Engineer: A lysine on the target sits among aromatic side chains from our antibody. The target is a T9SS type A sorting domain-containing protein from a Bacteroidota bacterium, possibly just one domain of it.

Target: MGLDEDLTASSVQLKLFPNPATNHINLQTTGFKNSTITILNTMGQTVFTSNLSEAQNQTTINISKLSSGVYFIKVNDNENAVTLKFVKQ

Starting Fv: VH: EVKLVESGGGLVQPGGSLKLSCATSGFTFRDSGMYWVRQNSEKRLEWVAFIDAYGGDPFYADIVKGRFTISRDNAKNTLYLQMSRLKSEDTAMYYCTRDDVNDDFLPEPQYAMDDWGQGTLVTVSA VL: DIQMTQTTSSLSASLGDRVTISCRASQDISNYLNWYQQKPDGTVKLLIFYTSRLQSGVPSRFSGSGSGTDYSLTISNLEQEDIATYFCQQDSNRRDTFGGGTKLEIL

Folding the sequences together gives this model.
Amino acid sequence: MGLDEDLTASSVQLKLFPNPATNHINLQTTGFKNSTITILNTMGQTVFTSNLSEAQNQTTINISKLSSGVYFIKVNDNENAVTLKFVKQ
Amino acid sequence: EVKLVESGGGLVQPGGSLKLSCATSGFTFRDSGMYWVRQNSEKRLEWVAFIDAYGGDPFYADIVKGRFTISRDNAKNTLYLQMSRLKSEDTAMYYCTRDDVNDDFLPEPQYAMDDWGQGTLVTVSA
Amino acid sequence: DIQMTQTTSSLSASLGDRVTISCRASQDISNYLNWYQQKPDGTVKLLIFYTSRLQSGVPSRFSGSGSGTDYSLTISNLEQEDIATYFCQQDSNRRDTFGGGTKLEIL
């Protein structure tokens, strides 16, 4: 019983807004260690990659030069990965 | 070393056309976004056009939209600007510039114009 | 389009001085502000990106600050090679715009 509850303490959360977005997206992260941010287009190409320090819980990404369309943003550290979909207008 | 060398400028009459080239070396051209920027005789800088590395639609400043076309040939490591229906206000030094990529560990914008060529002069005069 | 204003078109200072060059945006640009140096021979290089990040190879006497609509470039301990025109540029949207430039002369 107690060991399963310890796993919930690593409640990793990723929030993204606005969606749809025009020039910027804001990421709010909870529980991630030092992480990699990756944005992929629908062809699976990486169009943006960066790093996120464990100390950052909010990050703004400039997407003004991305073409309009659907994108996927992934944040991963050694233990966790979360992927969200967003629409660039 | 990164090198960007513009060419194709010259004197042209209003309504004329020119095609500018930017020969590049010292970096992986096919992975970089590229810009054209111009500077007029009053030393004012204006962004002209942008083309990404991923096949997205190019972006243009409103004042050149429909008259200028940015393109790239990744096999030749060369960026182009086709200019048509030229006007006197298009007179400027034209620079190609490279988009800076993956600078450090912070999620910083990747759209700064890291490297600039020496420019090629376009003069539109009757 | 976002208008970028550098109110001071030229300034003069002495070797070793500290100078500050101002840049104002017509709307909030969320720190998406870059600084460029154009030498008298016409060569242009990036000095600072994202308000305060120093480009590789740029001396540490250059620094940037600001937020919202108001930004500045500070050059401490002026040297002869700092004779140049300095431009701000915003990249908060896909329609990049530049300030009018500030020409720095050293007496």

Analyst: That lysine is K65. Numbering is sequential along each chain; antibody residues are marked heavy or light, and the rest are the target's. All structures and binding outcomes here are computed from modelled interfaces, not measured.

Engineer: Start with heavy F59N and light Y32K. Heavy F59, in CDR-H2, rests against K65; light Y32, in CDR-L1, against H24 and N62.

Analyst: Predicted affinity is much lower, and the variant cannot be placed reliably. Trading flat rings for polar side chains probably costs packing, though either replacement could be responsible.

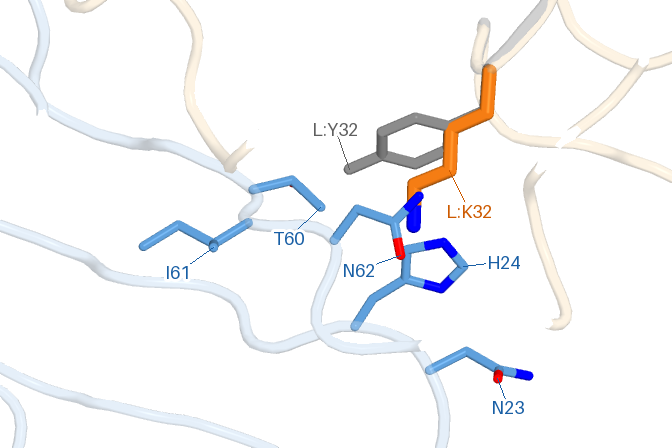
Light Y32K, laid onto the earlier pose near H24 and N62, with the old side chain gray, the new orange and the target blue. Each close-up shows one of several predicted models, with close polar atoms joined by dashes; a bond that most other predictions lack is treated as absent in the text.

Engineer: What about heavy Y111E with light S92Y? Heavy Y111, in CDR-H3, contacts N62 and K65 and hydrogen-bonds to N62's backbone. Light S92, in CDR-L3, bonds to H24 through its own backbone.

Analyst: The pair gives far lower predicted affinity and no dependable pose. Glutamate may suit that spot poorly, or tyrosine may crowd H24.

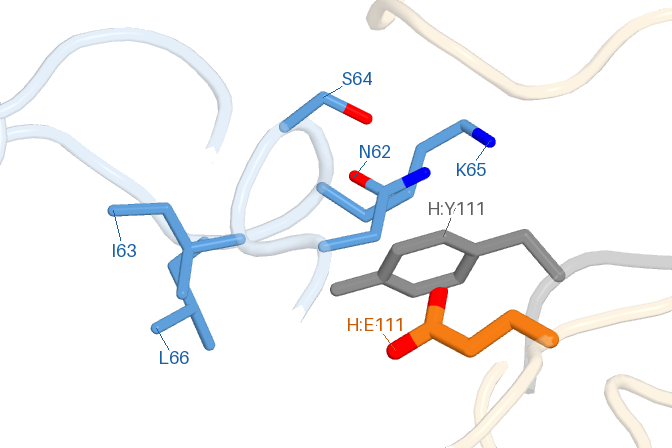
Heavy Y111E beside N62 and K65.

Engineer: Try heavy F50T and heavy Y54M, in CDR-H2. The original rings lie against K65 and V47, respectively.

Analyst: Much lower predicted affinity results, with the geometry uncertain. A short threonine and a flexible methionine plausibly cover those residues less well.

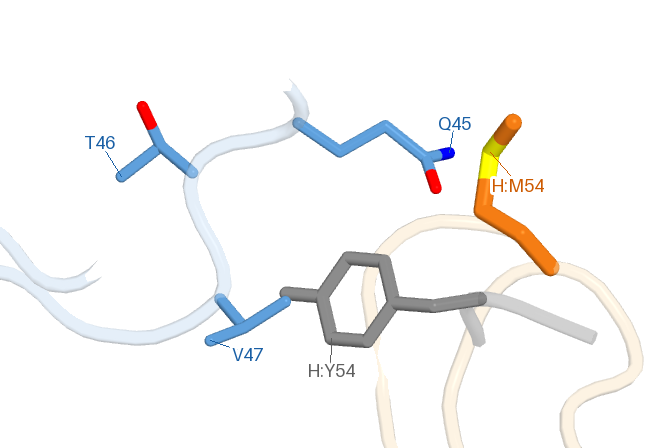
Heavy Y54M, laid onto the earlier pose near V47.

Engineer: And light S92N with light D96Q? Light S92 has that backbone bond to H24; light D96 forms a salt bridge with K65.

Analyst: Predicted affinity is lower. No trustworthy pose emerges, but neutral glutamine cannot make a salt bridge, which is one possible cause.

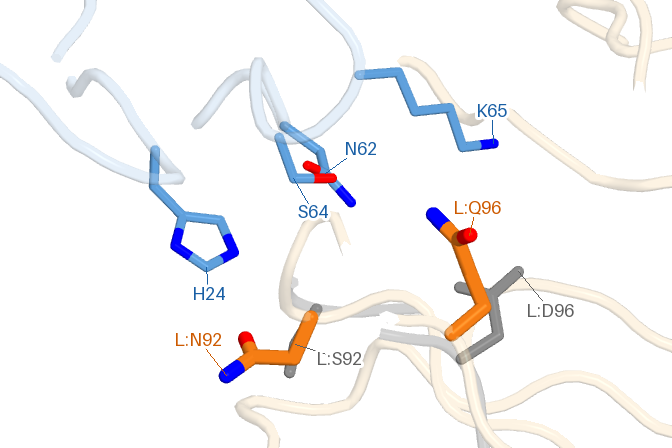
Light S92N and light D96Q near H24 and K65.

Engineer: Consider heavy G56D and heavy Y111L. Heavy G56 grazes S67, while heavy Y111 meets N62 and K65.

Analyst: Predicted affinity ends up far lower, leaving the pose unresolved. Leucine lacks a hydrogen-bonding side chain and aspartate restricts a backbone more than glycine; either might matter.

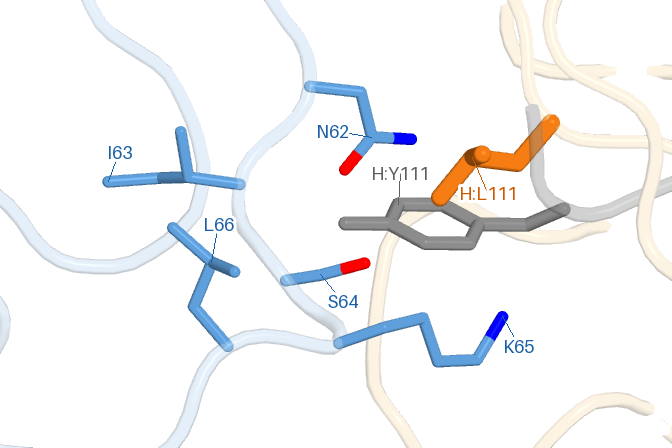
Heavy Y111L near N62 and K65.

Engineer: How about heavy L106R, light Y32F and light N93E? Heavy L106's backbone bonds to S50, light Y32 contacts H24 and N62, and light N93 skims N23, S64 and K65.

Analyst: Predicted affinity is higher, so this becomes the working design. Light F32 adds T60 to its contacts, heavy R106 only brushes S50, and light E93 remains peripheral. Light S92 gains a hydrogen bond to H24. At K65, heavy Y35 switches from hydrogen bonding to packing, and light R94 loses its packing. Shedding the hydroxyl may let the ring settle closer, but the three replacements share the credit.

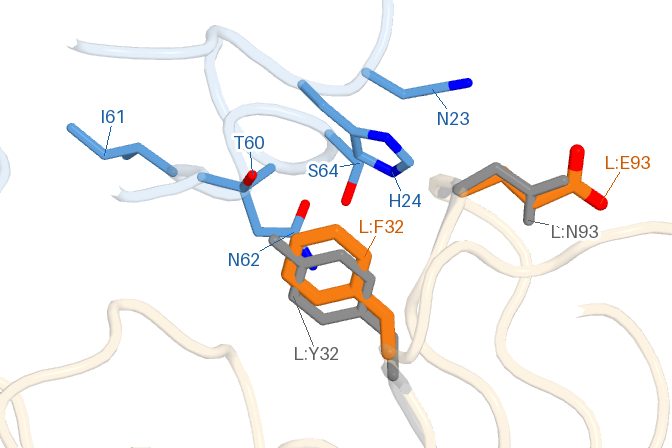
Light Y32F and light N93E near H24, T60, N62 and S64.

Engineer: Now heavy Y35D and light S30G. Heavy Y35, in CDR-H1, leans on K65; light S30 just reaches H24.

Analyst: That gives lower predicted affinity, even though heavy D35 and heavy D99 both gain salt bridges to K65. Light G30 has no lasting contact. Perhaps extra charge pairs cannot repay the lost ring and the cost of stripping water from acids.

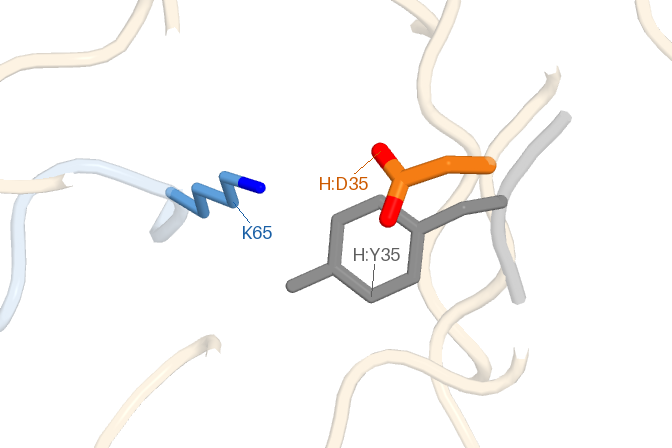
Heavy Y35D beside K65.

Engineer: Suppose we make light F32Y and light D91E. Light F32 covers H24, T60 and N62; light D91's backbone bonds to N62.

Analyst: Predicted affinity comes out lower. Light Y32 gains a bond to N62's backbone but loses T60, and heavy Y35 stops packing against K65. Light E91 keeps the backbone bond. Packing may be worth more here than the added bond, although the longer acid could also hurt.

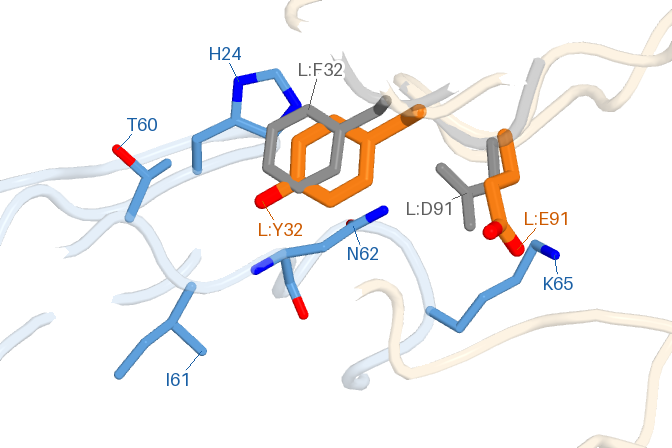
Light F32Y and light D91E near H24, T60 and N62.

Engineer: What of heavy E108A and light S30N? The old residues make glancing contact with S50 and H24, respectively.

Analyst: Predicted affinity is about unchanged, and we keep neither. Heavy A108 makes no persistent contact, while light N30 settles against H24. These edge contacts may be minor, or may cancel.

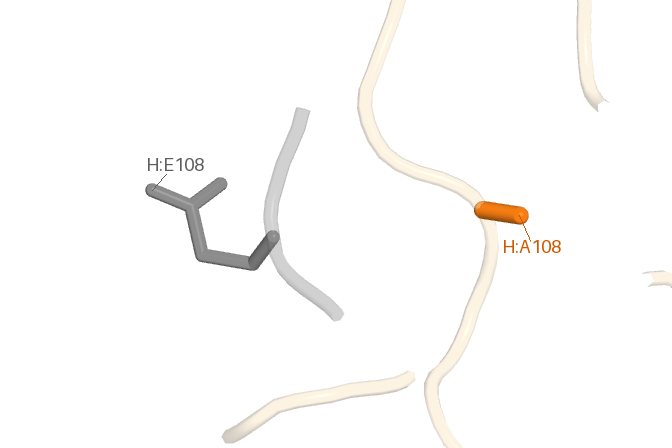
Heavy E108A, with the old binder laid onto the new pose and no target residue close enough to draw.

Engineer: Take heavy Y54M, heavy P109W and heavy Y111Q. Heavy Y54 currently contacts Q45 and V47 and bonds to T46's backbone. Heavy P109 meets F48 and I61; heavy Y111 spans N62, I63 and K65.

Analyst: Predicted affinity is far lower. Heavy W109 keeps proline's contacts and adds packing and a backbone bond with N62. However, heavy M54 retains only Q45, and heavy Q111 only K65. Those losses may outweigh the tryptophan's gains.

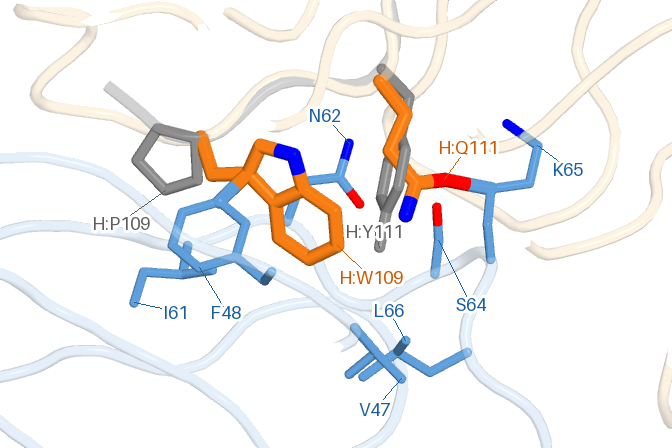
Heavy P109W and heavy Y111Q near F48, I61, N62 and K65.

Engineer: And heavy P109N with heavy Q110N? Heavy P109 lies against F48 and I61, while heavy Q110 has no consistent partner in the working design.

Analyst: Higher predicted affinity makes this the new working design. Heavy N109 has no stable contact, but heavy N110 takes over F48 and bonds to N62's backbone. Heavy E108 gains a hydrogen bond to T59, and heavy Y111 one to L66's backbone. Removing proline may free CDR-H3 to fit these strands, with the shorter amide helping.

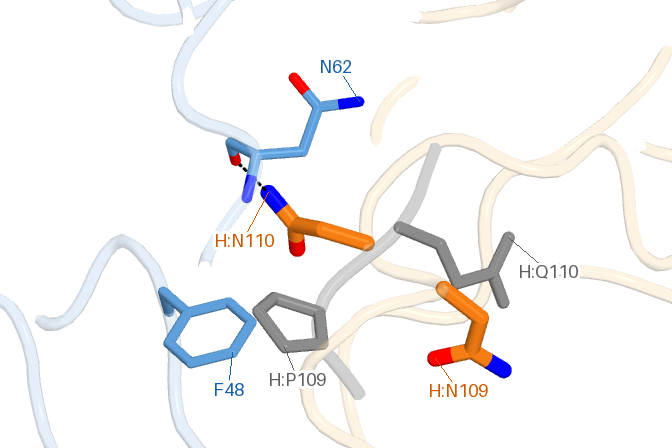
Heavy P109N and heavy Q110N near F48 and N62, with the old binder laid onto the new pose.

Engineer: Next, heavy D57R and light Y50N. Heavy D57 skims S67; light Y50, in CDR-L2, skims T60.

Analyst: The outcome is lower predicted affinity. Heavy R57 still only grazes S67, light N50 loses touch, and heavy E108's bond to T59 disappears. Peripheral residues may support CDR-H3 indirectly, but the contacts don't show how.

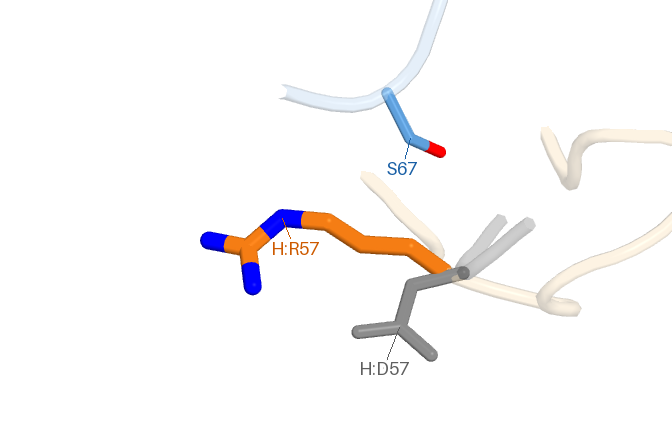
Heavy D57R near S67.

Engineer: How do heavy G56R and heavy Y111N fare? Heavy G56 brushes S67. Heavy Y111 contacts N62, I63 and K65 and bonds to L66's backbone.

Analyst: Predicted affinity holds roughly level, so the working design stays. Heavy N111 lies against N62 and K65 and hydrogen-bonds to N62 and S64. Heavy R56 grazes N41, M43 and Q45; heavy D57 engages S67, while heavy Y54 loses V47. Well-placed polar bonds can apparently offset losing this ring, at least in this pairing.

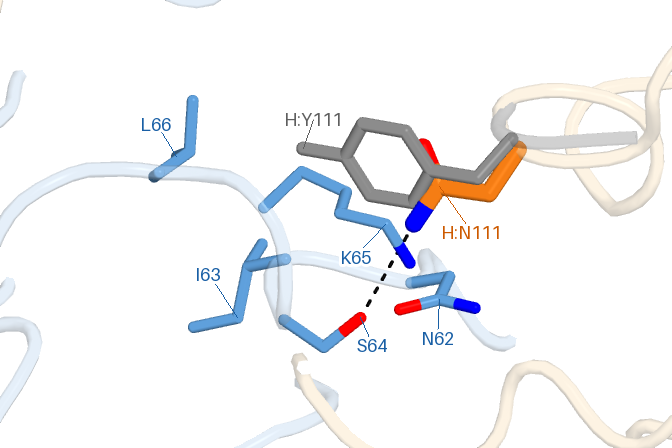
Heavy Y111N near N62, S64 and K65.

Engineer: Try heavy R106N and light D91N. Heavy R106 lightly contacts S50 and N51, and light D91 has its backbone bond to N62.

Analyst: Predicted affinity is higher, and both enter the working design. The contacts at these positions are unchanged, so they don't explain it. One guess is that neutral amides are cheaper to shield from water than unpaired charges.

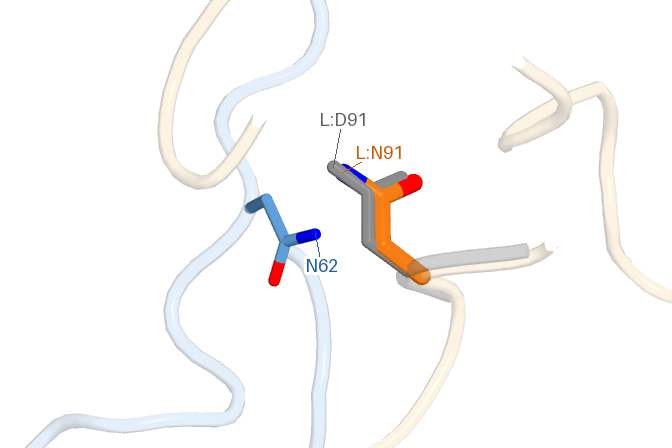
Light D91N beside N62.

Engineer: What happens with heavy F50L and light R53P? Heavy F50 flanks K65; light R53 just reaches Q56.

Analyst: We get lower predicted affinity. Heavy L50 still meets K65, but heavy F59 no longer does. Light R94 moves against K65, losing its bonds to the backbone of S64 and L66, and light P53 has no regular contact. Leucine may shape the lysine's pocket less well, though proline could also disturb CDR-L2.

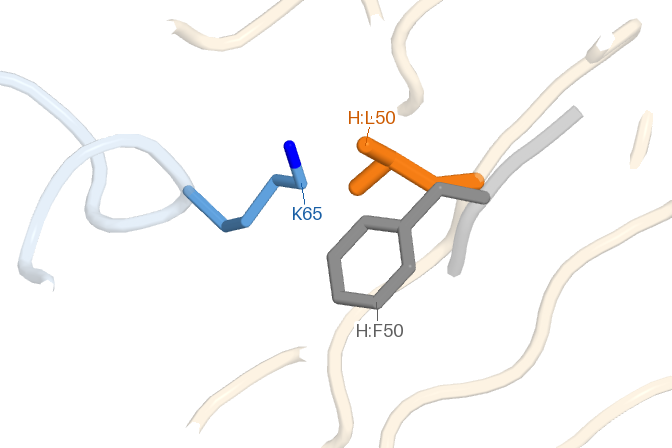
Heavy F50L beside K65.

Engineer: Consider heavy Y54F, heavy F105G and heavy Y111E. Heavy Y54 covers V47; heavy F105 covers N34, N51, L52 and S53. Heavy Y111 still contacts N62, I63 and K65 and bonds to L66's backbone.

Analyst: Together they give lower predicted affinity. Heavy F54 spreads across Q45, T46 and V47. Heavy E111 contacts N62 and hydrogen-bonds with S64 and K65's backbone, while light E93 loses its backbone bond to K65. Heavy G105 merely skims S50 and N51. That lost packing is a likely cost, though it isn't isolated.

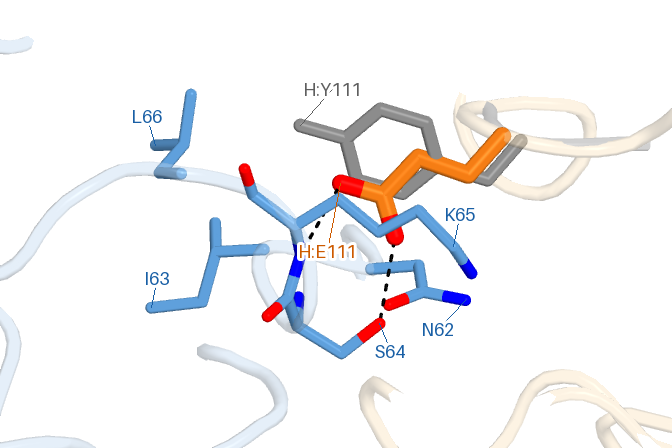
Heavy Y111E near N62, S64 and K65.

Engineer: And heavy D104S with light S30N? Heavy D104 hydrogen-bonds to N51; light S30 grazes H24.

Analyst: Predicted affinity is essentially the same, and neither is kept. Heavy S104 bonds through its backbone to S50 and N51, perhaps standing in for the acid's bond. Light N30 again rests against H24 without evident benefit.

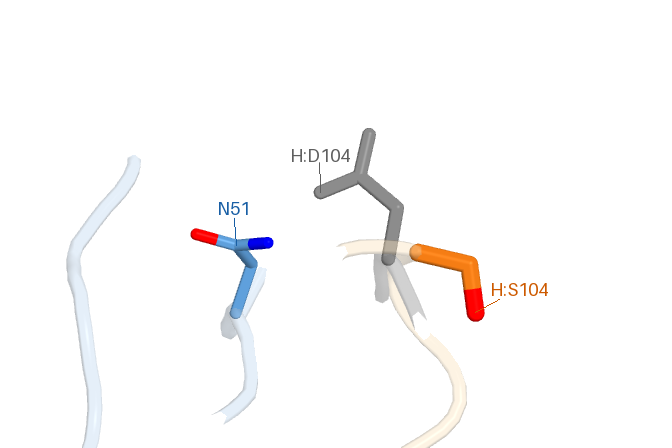
Heavy D104S beside N51.

Engineer: Which design comes out best overall?

Analyst: The working design, with heavy L106N, heavy P109N, heavy Q110N, light Y32F, light D91N and light N93E relative to the start. Its predicted affinity is much higher, and its modelled interface is confident.

Final Fv: VH: EVKLVESGGGLVQPGGSLKLSCATSGFTFRDSGMYWVRQNSEKRLEWVAFIDAYGGDPFYADIVKGRFTISRDNAKNTLYLQMSRLKSEDTAMYYCTRDDVNDDFNPENNYAMDDWGQGTLVTVSA VL: DIQMTQTTSSLSASLGDRVTISCRASQDISNFLNWYQQKPDGTVKLLIFYTSRLQSGVPSRFSGSGSGTDYSLTISNLEQEDIATYFCQQNSERRDTFGGGTKLEIL

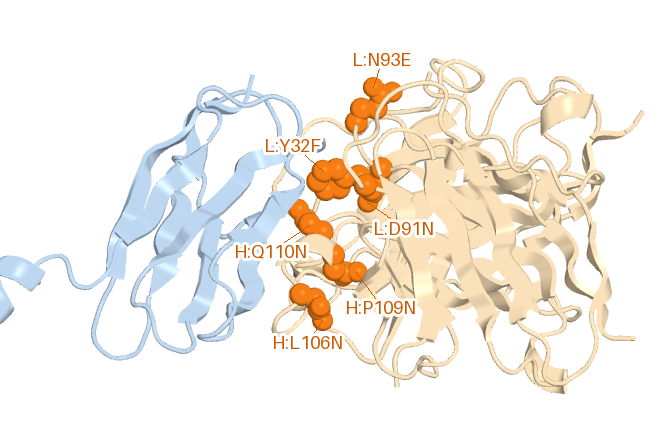
The final complex, target pale blue and binder pale orange, with side chains that differ from the start as orange spheres.

Engineer: So what does this target want from a binder?

Analyst: The predictions favor surrounding K65 with rings at heavy 35, 50 and 59, plus an acid at light 96. Around N62 they favor light F32, neutral amides at heavy 110 and light 91, and tyrosine at heavy 111, where asparagine is tolerated in one pairing. Heavy Y54 covers V47, heavy F105 covers N51 through S53, and heavy P107 and heavy E108 meet T59. Light 92 through 94 supply hydrogen bonds, largely involving backbone, to H24 and S64 through L66.

Since the replacements come in groups, individual preferences remain inferences. The predictions argue against trading the rings around K65 for smaller side chains or extra acid, against methionine at heavy 54 or glutamate at heavy 111, and against adding hydrogen bonds at the expense of packing.